Researcher: The site on this DUF3168 domain-containing protein from Sphingomonadaceae lies where a strand runs beside a helix. How can a minibinder replace the water around its backbone groups while accommodating both greasy and polar side chains?

The target sequence is MSSYDSSPTILDSASALELAALASLNARGLVVRERDNAERNAAPYVTRSVREECGCGLSDDHHELTLSIHVRGLDRKLKEVMRLADDAERAALTVGTHLADWQILQISVERTRILRHKGEWTGCLSFRAMLTRKD

The starting binder is MDEEEARRLIRRLREISSFGPEMREVRLTEDGRGIYVRRSNGQRSVLYINPDLTKWLERQARRN

Modelled complex:
């Protein structure tokens, strides 16, 4: 049934990756929150966002995207943030399991930073993904 | 994908001169959908297994 779903809507690549990242993070038990509402609360969480890299029209068949994940730990302990970052990285790298409408060819860790700011540890992770249309 | 086919693909990837010497860790992902690669410079990536990747690997193997 699902392989011949008559749904007319195909997600654009960024939306498809964003939803897949949400699903992959949730599947690993990470609490995913929308952006910036969760300052003072110390509950561990992640946020994610996706942007399409500006293409020069190199290929309409290939979309290059950046997936960003921010990780915030509950305790002021570095080990908790490192553990959450490891889990987030695994979720991001296996995002293809959850991807709809597009095929993913590759995803790479672009940058990983663990930072301390005002006594709080946070993780800032970015990934570069290459997606192609399904036929 | 059965495990033997995945191991065959990993061996082909290691034989490509631009990848082989740089790879510190190469393994199938837990869900079996991709090949996890960690390079000597610390870069980590997943190459997803699909027909385009297979064609690309076969093309690279012939150039070696």
């Amino acid at each position: 049934m699902s392989s011949y779903d008559s749904s007319p809507t195909i997600l654009d690549s960024a939306s498809a990756l964003e939803l897949a990242a949400l699903a992959s993070l949730n599947a690993r038990g990470l609490v995913v929150r929308e952006r910036d509402n969760a300052e003072r609360n110390a509950a561990p969480y992640v946020t994610r966002s996706v942007r399409e890299e500006c293409g020069c029209g190199l290929s309409d068949d290939h979309h290059e995207l950046t997936l960003s994940i921010h990780v915030r730990g509950l305790d002021r302990k570095l080990k908790e943030v490192m553990r959450l970052a490891d889990d987030a990285e695994r979720a991001a790298l296996t995002v293809g399991t959850h991807l709809a409408d597009w095929q993913i060819l590759q995803i790479s860790v672009e940058r990983t930073r663990i930072l301390r700011h005002k006594g709080e540890w946070t993780g800032c992770l970015s990934f570069r993904a290459m997606l192609t249309r399904k036929d | 994908m059965d495990e033997e086919e995945a191991r065959r693909l990993i061996r082909r990837l290691r034989e490509i001169s631009s990848f082989g010497p740089e790879m510190r860790e190469v393994r199938l992902t837990e869900d079996g959908r991709g090949i996890y690669v960690r390079r000597s410079n610390g870069q980590r990536s997943v190459l997803y297994i699909n027909p385009d990747l297979t064609k690309w690997l076969e093309r690279q193997a012939r150039r070696n």

Modeller: Every structure and effect here is a computed prediction, with no laboratory measurement behind it. At the start, the binder's third strand pairs with the target's strand: binder Arg44, Val46 and Tyr48 make backbone hydrogen bonds with target Val109, Ile107 and Leu105, respectively. Binder Tyr36 rests against target Leu93, and a binder loop carrying Asp31 and Arg33 meets target Thr97. This design is the initial running best.

Researcher: Does E30L/R44N/L47K improve recognition of the target?

Modeller: No, predicted recognition is far worse. Binder Arg44 originally forms a salt bridge with target Glu89, binder Leu47 lies against target Gln106, and binder Glu30 has no lasting partner. The mutant cannot be placed reliably, so its new contacts are unknown.

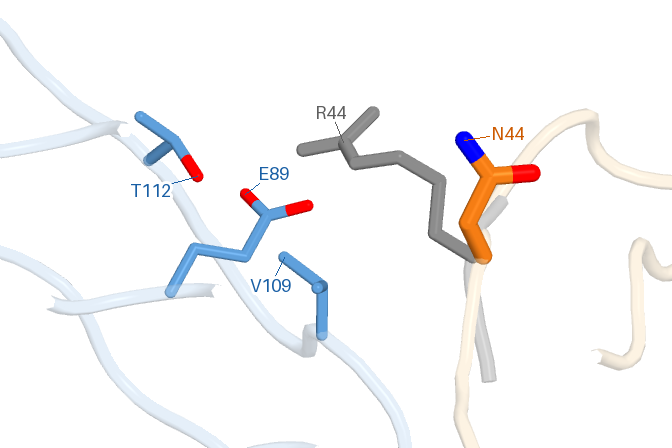
R44N overlaid on the earlier pose, with the old side chain gray, the new one orange, and target Glu89, Val109 and Thr112 blue. Here and below, any dashes link polar atoms that lie close in one sampled model; the text counts only contacts that most of the models share.

Researcher: Imagine a binder differing from the running best only by R33Y/Y48H/N50V. How would its affinity compare?

Modeller: Predicted affinity is much lower, with no dependable binding position. Binder Tyr48 normally hydrogen-bonds to the backbone of target Leu93, Val95 and Gly96, and histidine may be too short to substitute. However, binder Arg33, on target Thr97, and binder Asn50, grazing the target strand, change too.

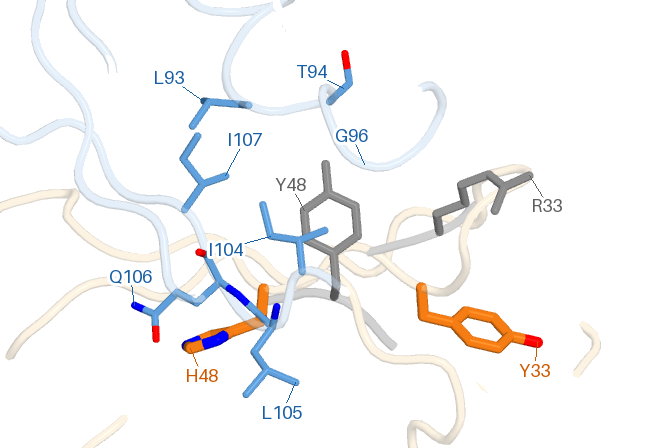
Y48H and R33Y overlaid on the earlier pose, with target Leu93, Gly96, Ile104 and Leu105.

Researcher: Does R33P/V46Y/L47V weaken or strengthen the binder's grip?

Modeller: It greatly weakens the predicted grip, leaving the complex ill-defined. Binder Val46 sits against target Leu93, where tyrosine might crowd the paired strands. The other mutations replace side chains touching target Thr97 and Gln106, so they could share the blame.

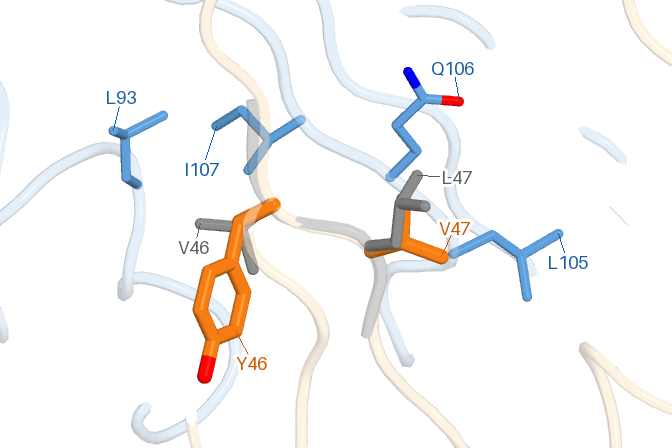
V46Y and L47V with target Leu93, Leu105, Gln106 and Ile107.

Researcher: Does Y36M/S45M confer better recognition?

Modeller: No, modelled recognition worsens sharply. Binder Met36 touches target Leu93 as the tyrosine does, while binder Met45 keeps serine's contact with target Ser108 and adds target Gln106. These contacts do not explain the decline.

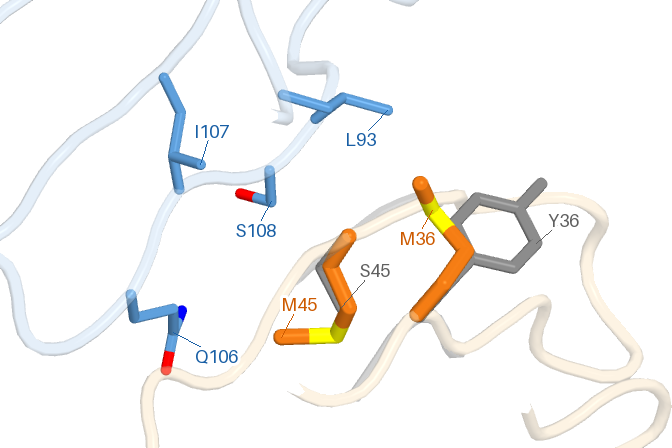
S45M and Y36M with target Leu93, Gln106 and Ser108.

Researcher: Suppose the only difference is E30Q/Y48H. How does affinity compare?

Modeller: It is expected to be far lower, and no trustworthy arrangement emerges. Binder Glu30 has no steady contact to lose, so suspicion again falls on binder Tyr48, whose hydroxyl reaches the target helix while its ring meets target Ile104 and Leu105. Y48H is still not isolated, though.

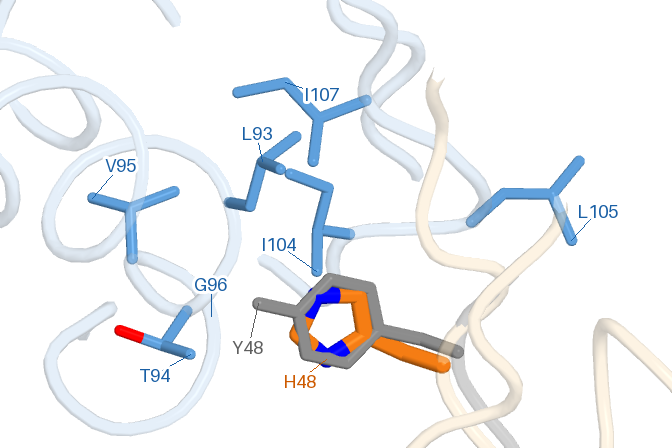
Y48H with target Leu93, Val95, Gly96, Ile104 and Leu105.

Researcher: Does Q43N/R44P/L53T loosen or tighten the grip?

Modeller: It tightens the predicted grip, and this mutant becomes the running best. Binder Pro44 gives up the salt bridge to target Glu89, but gains packing against target Leu93 and keeps the backbone bond to target Val109. Its compact, nonpolar ring plausibly suits that patch. Two previously idle positions also engage: binder Asn43 hydrogen-bonds to the target's Val109 backbone, and binder Thr53 meets target Leu105, as does the unchanged binder Trp56. Any of these could contribute.

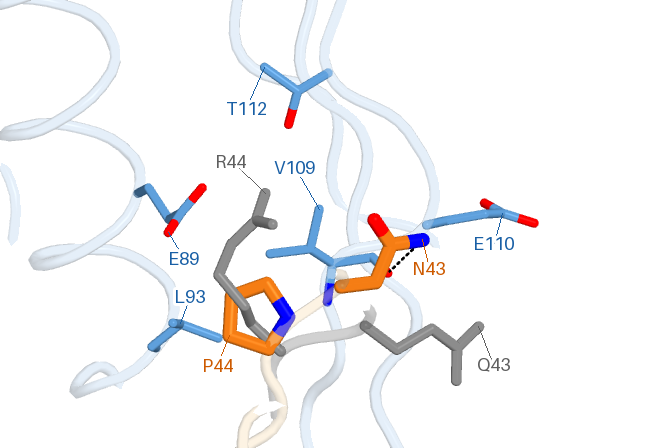
R44P and Q43N with target Glu89, Leu93 and Val109.

Researcher: Does E30D/P44L improve recognition?

Modeller: No, computed recognition is much poorer, and the binder's placement becomes uncertain. Binder Glu30 only brushes target Arg28, whereas binder Pro44 nestles against target Leu93 and Val109. Leucine is also nonpolar, so proline's shape or backbone restraint may matter more than greasiness alone.

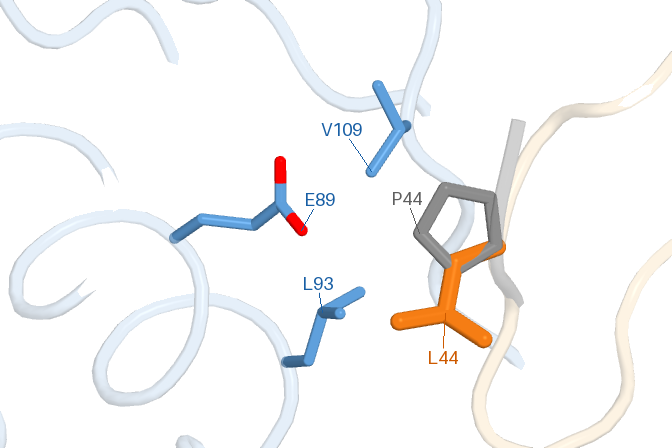
P44L with target Glu89, Leu93 and Val109.

Researcher: Picture the running best with R33L/D52V/R59K. Where does its affinity stand?

Modeller: Far lower, by prediction. Binder Leu33 keeps the contact with target Thr97, and binder Lys59 loses a faint one with target His62. Binder Val52 presses on target Leu105, which aspartate only grazes, while binder Trp56 leaves that leucine and binder Leu47 leaves target Gln106. The new contact may displace more useful ones.

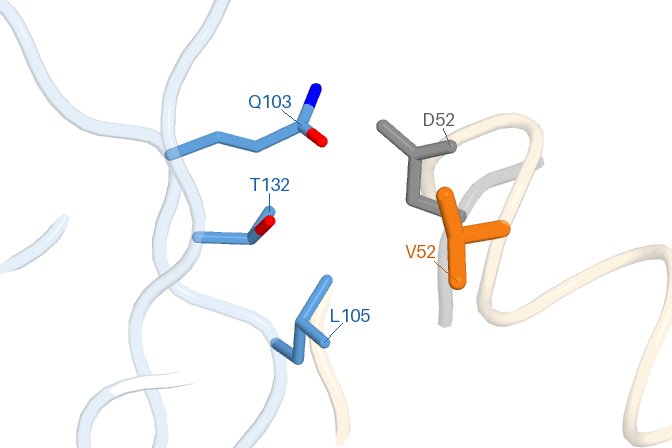
D52V with target Gln103, Leu105 and Thr132.

Researcher: Is the grip weaker or stronger with Y36W/P44K?

Modeller: Much weaker, as modelled. Binder Lys44 restores the salt bridge with target Glu89 and retains the backbone bond, but lacks proline's packing against target Leu93 and Val109. Binder Thr53 also leaves target Leu105, while binder Trp36, like the tyrosine, scarcely reaches target Leu93. Charge pairing apparently does not make up for the losses.

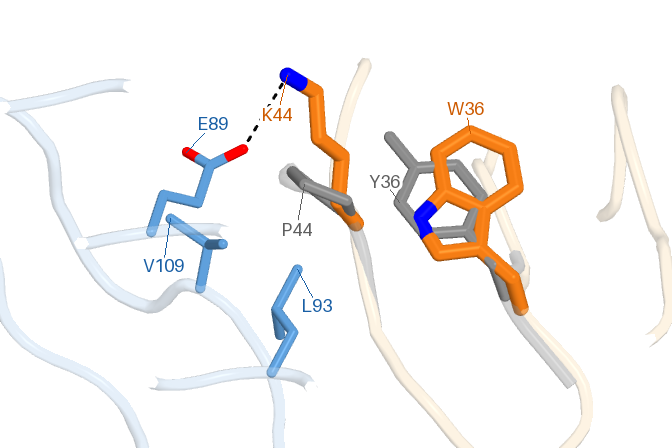
P44K and Y36W with target Glu89, Leu93 and Val109.

Researcher: Does E30D/R59A confer improved recognition?

Modeller: No; predicted recognition is about the same, and the running best stays. Binder Glu30 and Arg59 only skim target Arg28 and His62, respectively. Their shorter replacements make no steady contact, suggesting that those touches are dispensable.

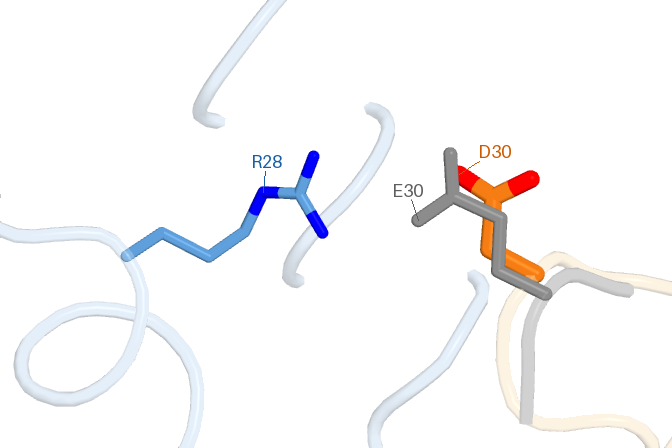
E30D with target Arg28.

Researcher: Imagine adding only D31H/V46W/T53Y. How would affinity compare?

Modeller: Computed affinity is far lower, without a reliable complex. The mutations replace binder Asp31, hydrogen-bonded to target Thr97, and binder Val46 and Thr53, resting on target Leu93 and Leu105. A large ring at binder position 46 again accompanies a steep fall, which suggests limited room without proving it.

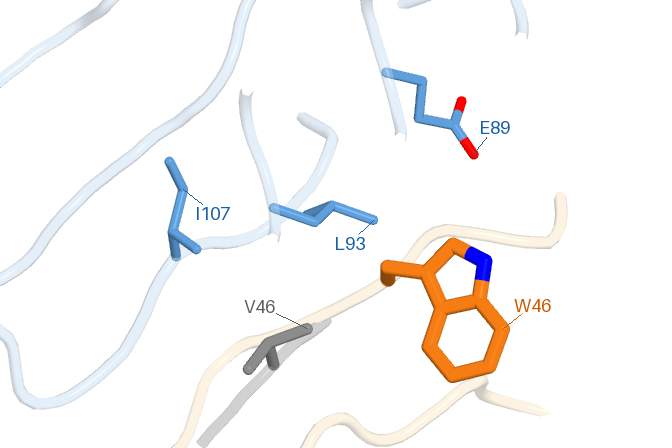
V46W overlaid on the earlier pose, with target Glu89, Leu93 and Ile107.

Researcher: Does L47F/K55R/Q60L weaken or strengthen the hold on the target?

Modeller: It strengthens the predicted hold, and all three mutations carry forward. Binder Phe47 lies on target Gln106 as leucine does, perhaps offering the amide a flatter surface. Binder positions 55 and 60 have no steady contact before or after. Elsewhere, binder Asn50 gains a hydrogen bond to target Gln103, and binder Thr53 one to the target's Leu105 backbone. No single mutation can claim the gain.

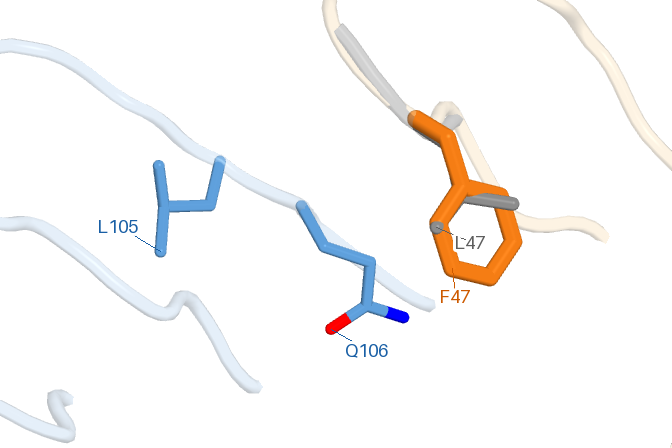
L47F with target Leu105 and Gln106.

Researcher: Is recognition improved by S45A/V46T/Y48F?

Modeller: No, it is predicted to be far worse, with no convincing placement. Alanine cannot make binder Ser45's hydrogen bond to target Ser108, and threonine puts a polar group where binder Val46 meets target Leu93. Phenylalanine lacks the hydroxyl that links binder Tyr48 to the target helix. Their separate costs are unknown.

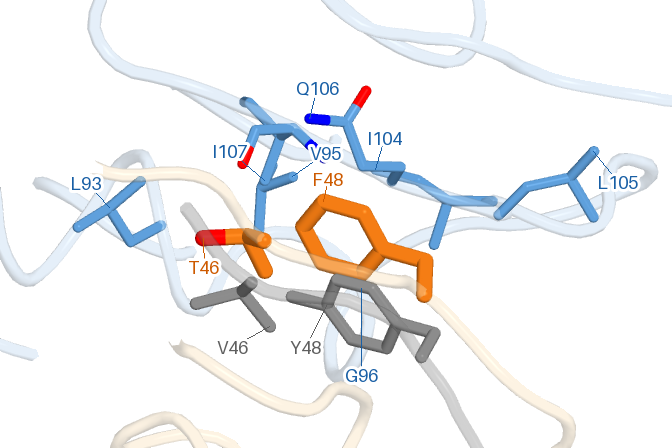
Y48F and V46T overlaid on the earlier pose, with target Leu93, Val95, Gly96 and Ile107.

Researcher: Consider a version differing only by R33E/F47E/T53V. What happens to affinity?

Modeller: Expected affinity drops steeply, and the new contacts cannot be assigned. Glutamates replace binder Arg33 on target Thr97 and binder Phe47 on target Gln106, while valine lacks the hydroxyl with which binder Thr53 bonds to target Leu105. Added negative charge, lost packing or that missing bond could each be responsible.

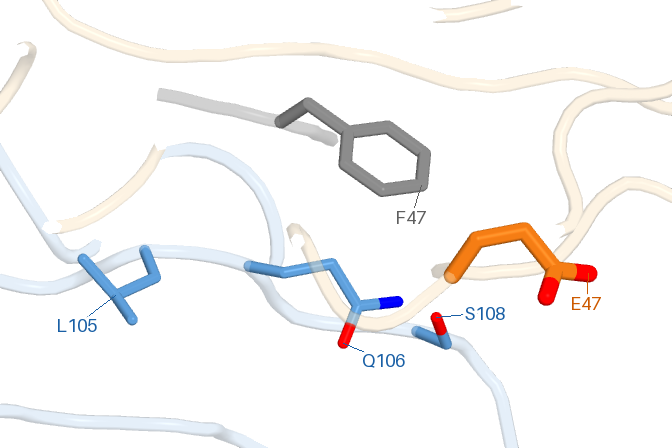
F47E overlaid on the earlier pose, with target Leu105, Gln106 and Ser108.

Researcher: Does T29V/R33K/F47Y loosen or tighten the grip?

Modeller: It loosens the modelled grip. Binder Tyr47 still covers target Gln106, but the loop contacts shift. Binder Val29 loses threonine's contact with target Thr94, which binder Glu30 takes up while dropping a salt bridge to target Arg28. Target Thr97 loses its hydrogen bond with binder Asp31 and hardly meets binder Lys33, and binder Tyr36 stops packing against target Leu93. These scattered losses may add up.

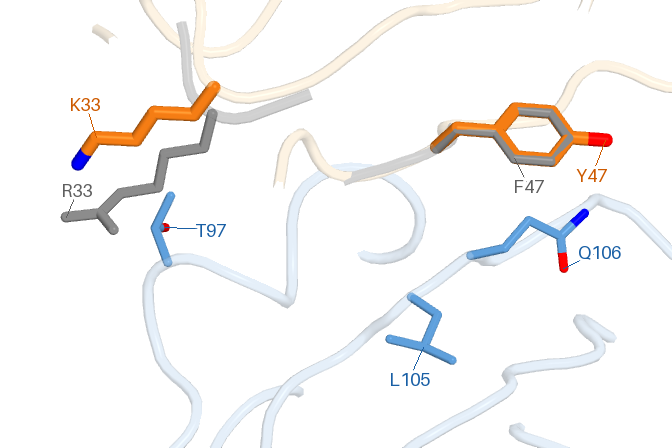
F47Y and R33K with target Thr97, Leu105 and Gln106.

Researcher: Does G34R/S45A confer better recognition?

Modeller: Yes, predicted recognition improves, making this the running best. Binder Arg34 reaches target Thr94, where glycine offers no side chain. Binder Ala45 stays against target Ser108 without serine's hydrogen bond, so that bond appears unnecessary here. Binder Arg39 gains a bond to the target's Val109 backbone, although the binder loop loses its links to target Arg28 and Thr97. Neither mutation is assessed alone.

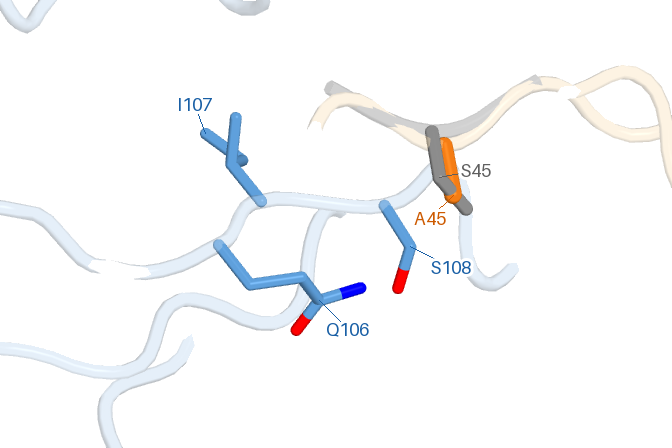
S45A with target Gln106, Ile107 and Ser108.

Researcher: Suppose the running best acquires F47L/N50F/T53M. How does its affinity compare?

Modeller: Predicted affinity is much lower. Binder Phe50 trades asparagine's hydrogen bonds with target Gln103 and Ile104 for packing against target Gln103 and Leu105. Binder Leu47 still meets target Gln106, while binder Met53 loses threonine's light touch on the target strand. Binder Phe19 and Asn43 gain contacts, but binder Arg34, Asp52 and Trp56 lose some, suggesting a broader change in fit.

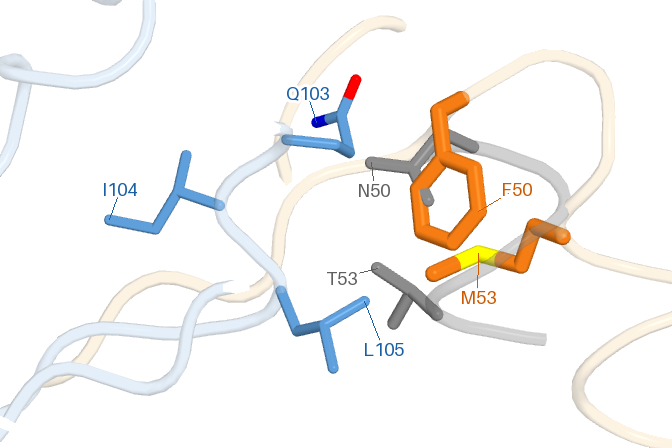
N50F and T53M with target Gln103, Ile104 and Leu105.

Researcher: Does N50T/D52A/T54V weaken or strengthen the grip?

Modeller: Neither; the computed grip is essentially unchanged, and the running best stands. Binder Thr50 merely grazes target Gln103, binder Ala52 loses most of aspartate's contact with target Thr132, and binder position 54 remains uninvolved. Binder Asn50's hydrogen bonds thus seem replaceable, perhaps offset by binder Asn43 bonding to the target's Glu110 backbone and binder Leu60 meeting target Leu58.

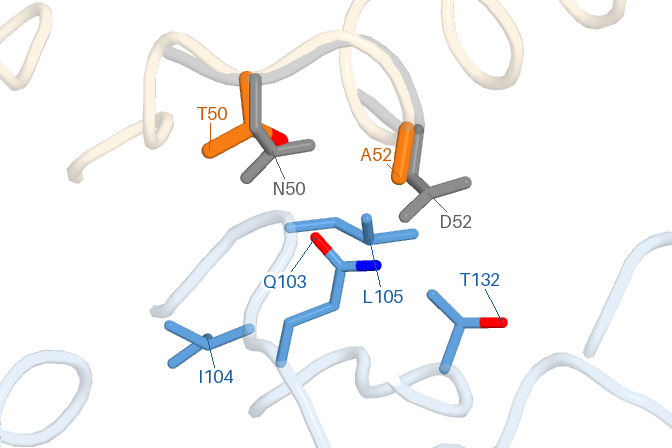
D52A and N50T with target Gln103, Ile104, Leu105 and Thr132.

Researcher: Does Y36H/R39Q/R59W improve recognition?

Modeller: No, modelled recognition worsens. Binder His36 loses a marginal contact with target Leu93, while binder Gln39 preserves the bond to target Val109. Binder Trp59 settles on target Leu58 instead of skimming target His62, and binder Thr53 regains packing with target Leu105. Binder Asn50 loses its hydrogen bonds, but the previous mutant tolerates that, so the contacts give only a partial explanation.

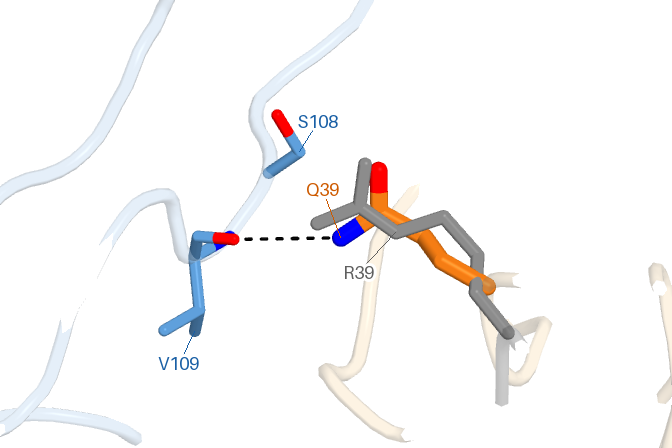
R39Q with target Ser108 and Val109.

Researcher: Which design is best overall?

Modeller: The one carrying G34R/Q43N/R44P/S45A/L47F/L53T/K55R/Q60L. It is predicted to bind far better than the start, with a confidently modelled interface.

Its sequence is MDEEEARRLIRRLREISSFGPEMREVRLTEDGRRIYVRRSNGNPAVFYINPDTTRWLERLARRN

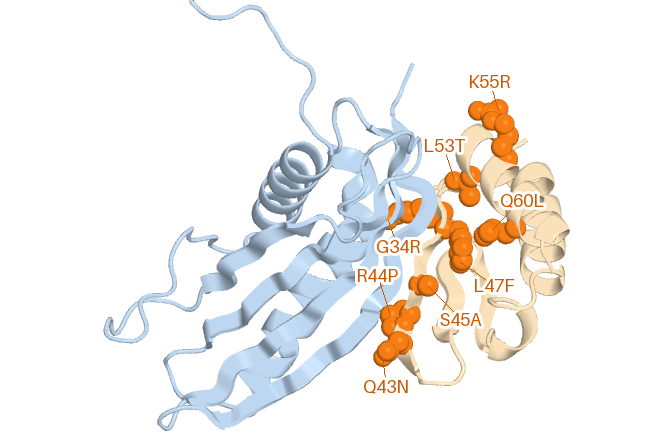
The final complex, with the target pale blue, the binder pale orange and side chains that differ from the start as orange spheres.

Researcher: What does this target want from a binder?

Modeller: The predictions favor a strand paired through binder positions 44, 46 and 48 with target Val109, Ile107 and Leu105. On the face toward the target helix, they favor compact, nonpolar binder Pro44 and Val46 against target Leu93, followed by binder Tyr48, which supplies both a ring for packing and a hydroxyl for the helix backbone. On the other face, they favor small binder Ala45 over target Ser108 and aromatic binder Phe47 over target Gln106.

Around that core, the favored design sets binder Arg34 on target Thr94, binder Arg39 and Asn43 at target Val109, and polar binder Asn50 at target Gln103. Binder Trp56 covers target His62, Leu105, Gln106 and Met130.

Because the mutations come in groups, the cautions are inferences. On the binder, the predictions argue against bulky residues at 45, 46, 50 or 53, charge at 47, histidine or phenylalanine at 48, and trading Pro44 for leucine or for a salt bridge to target Glu89.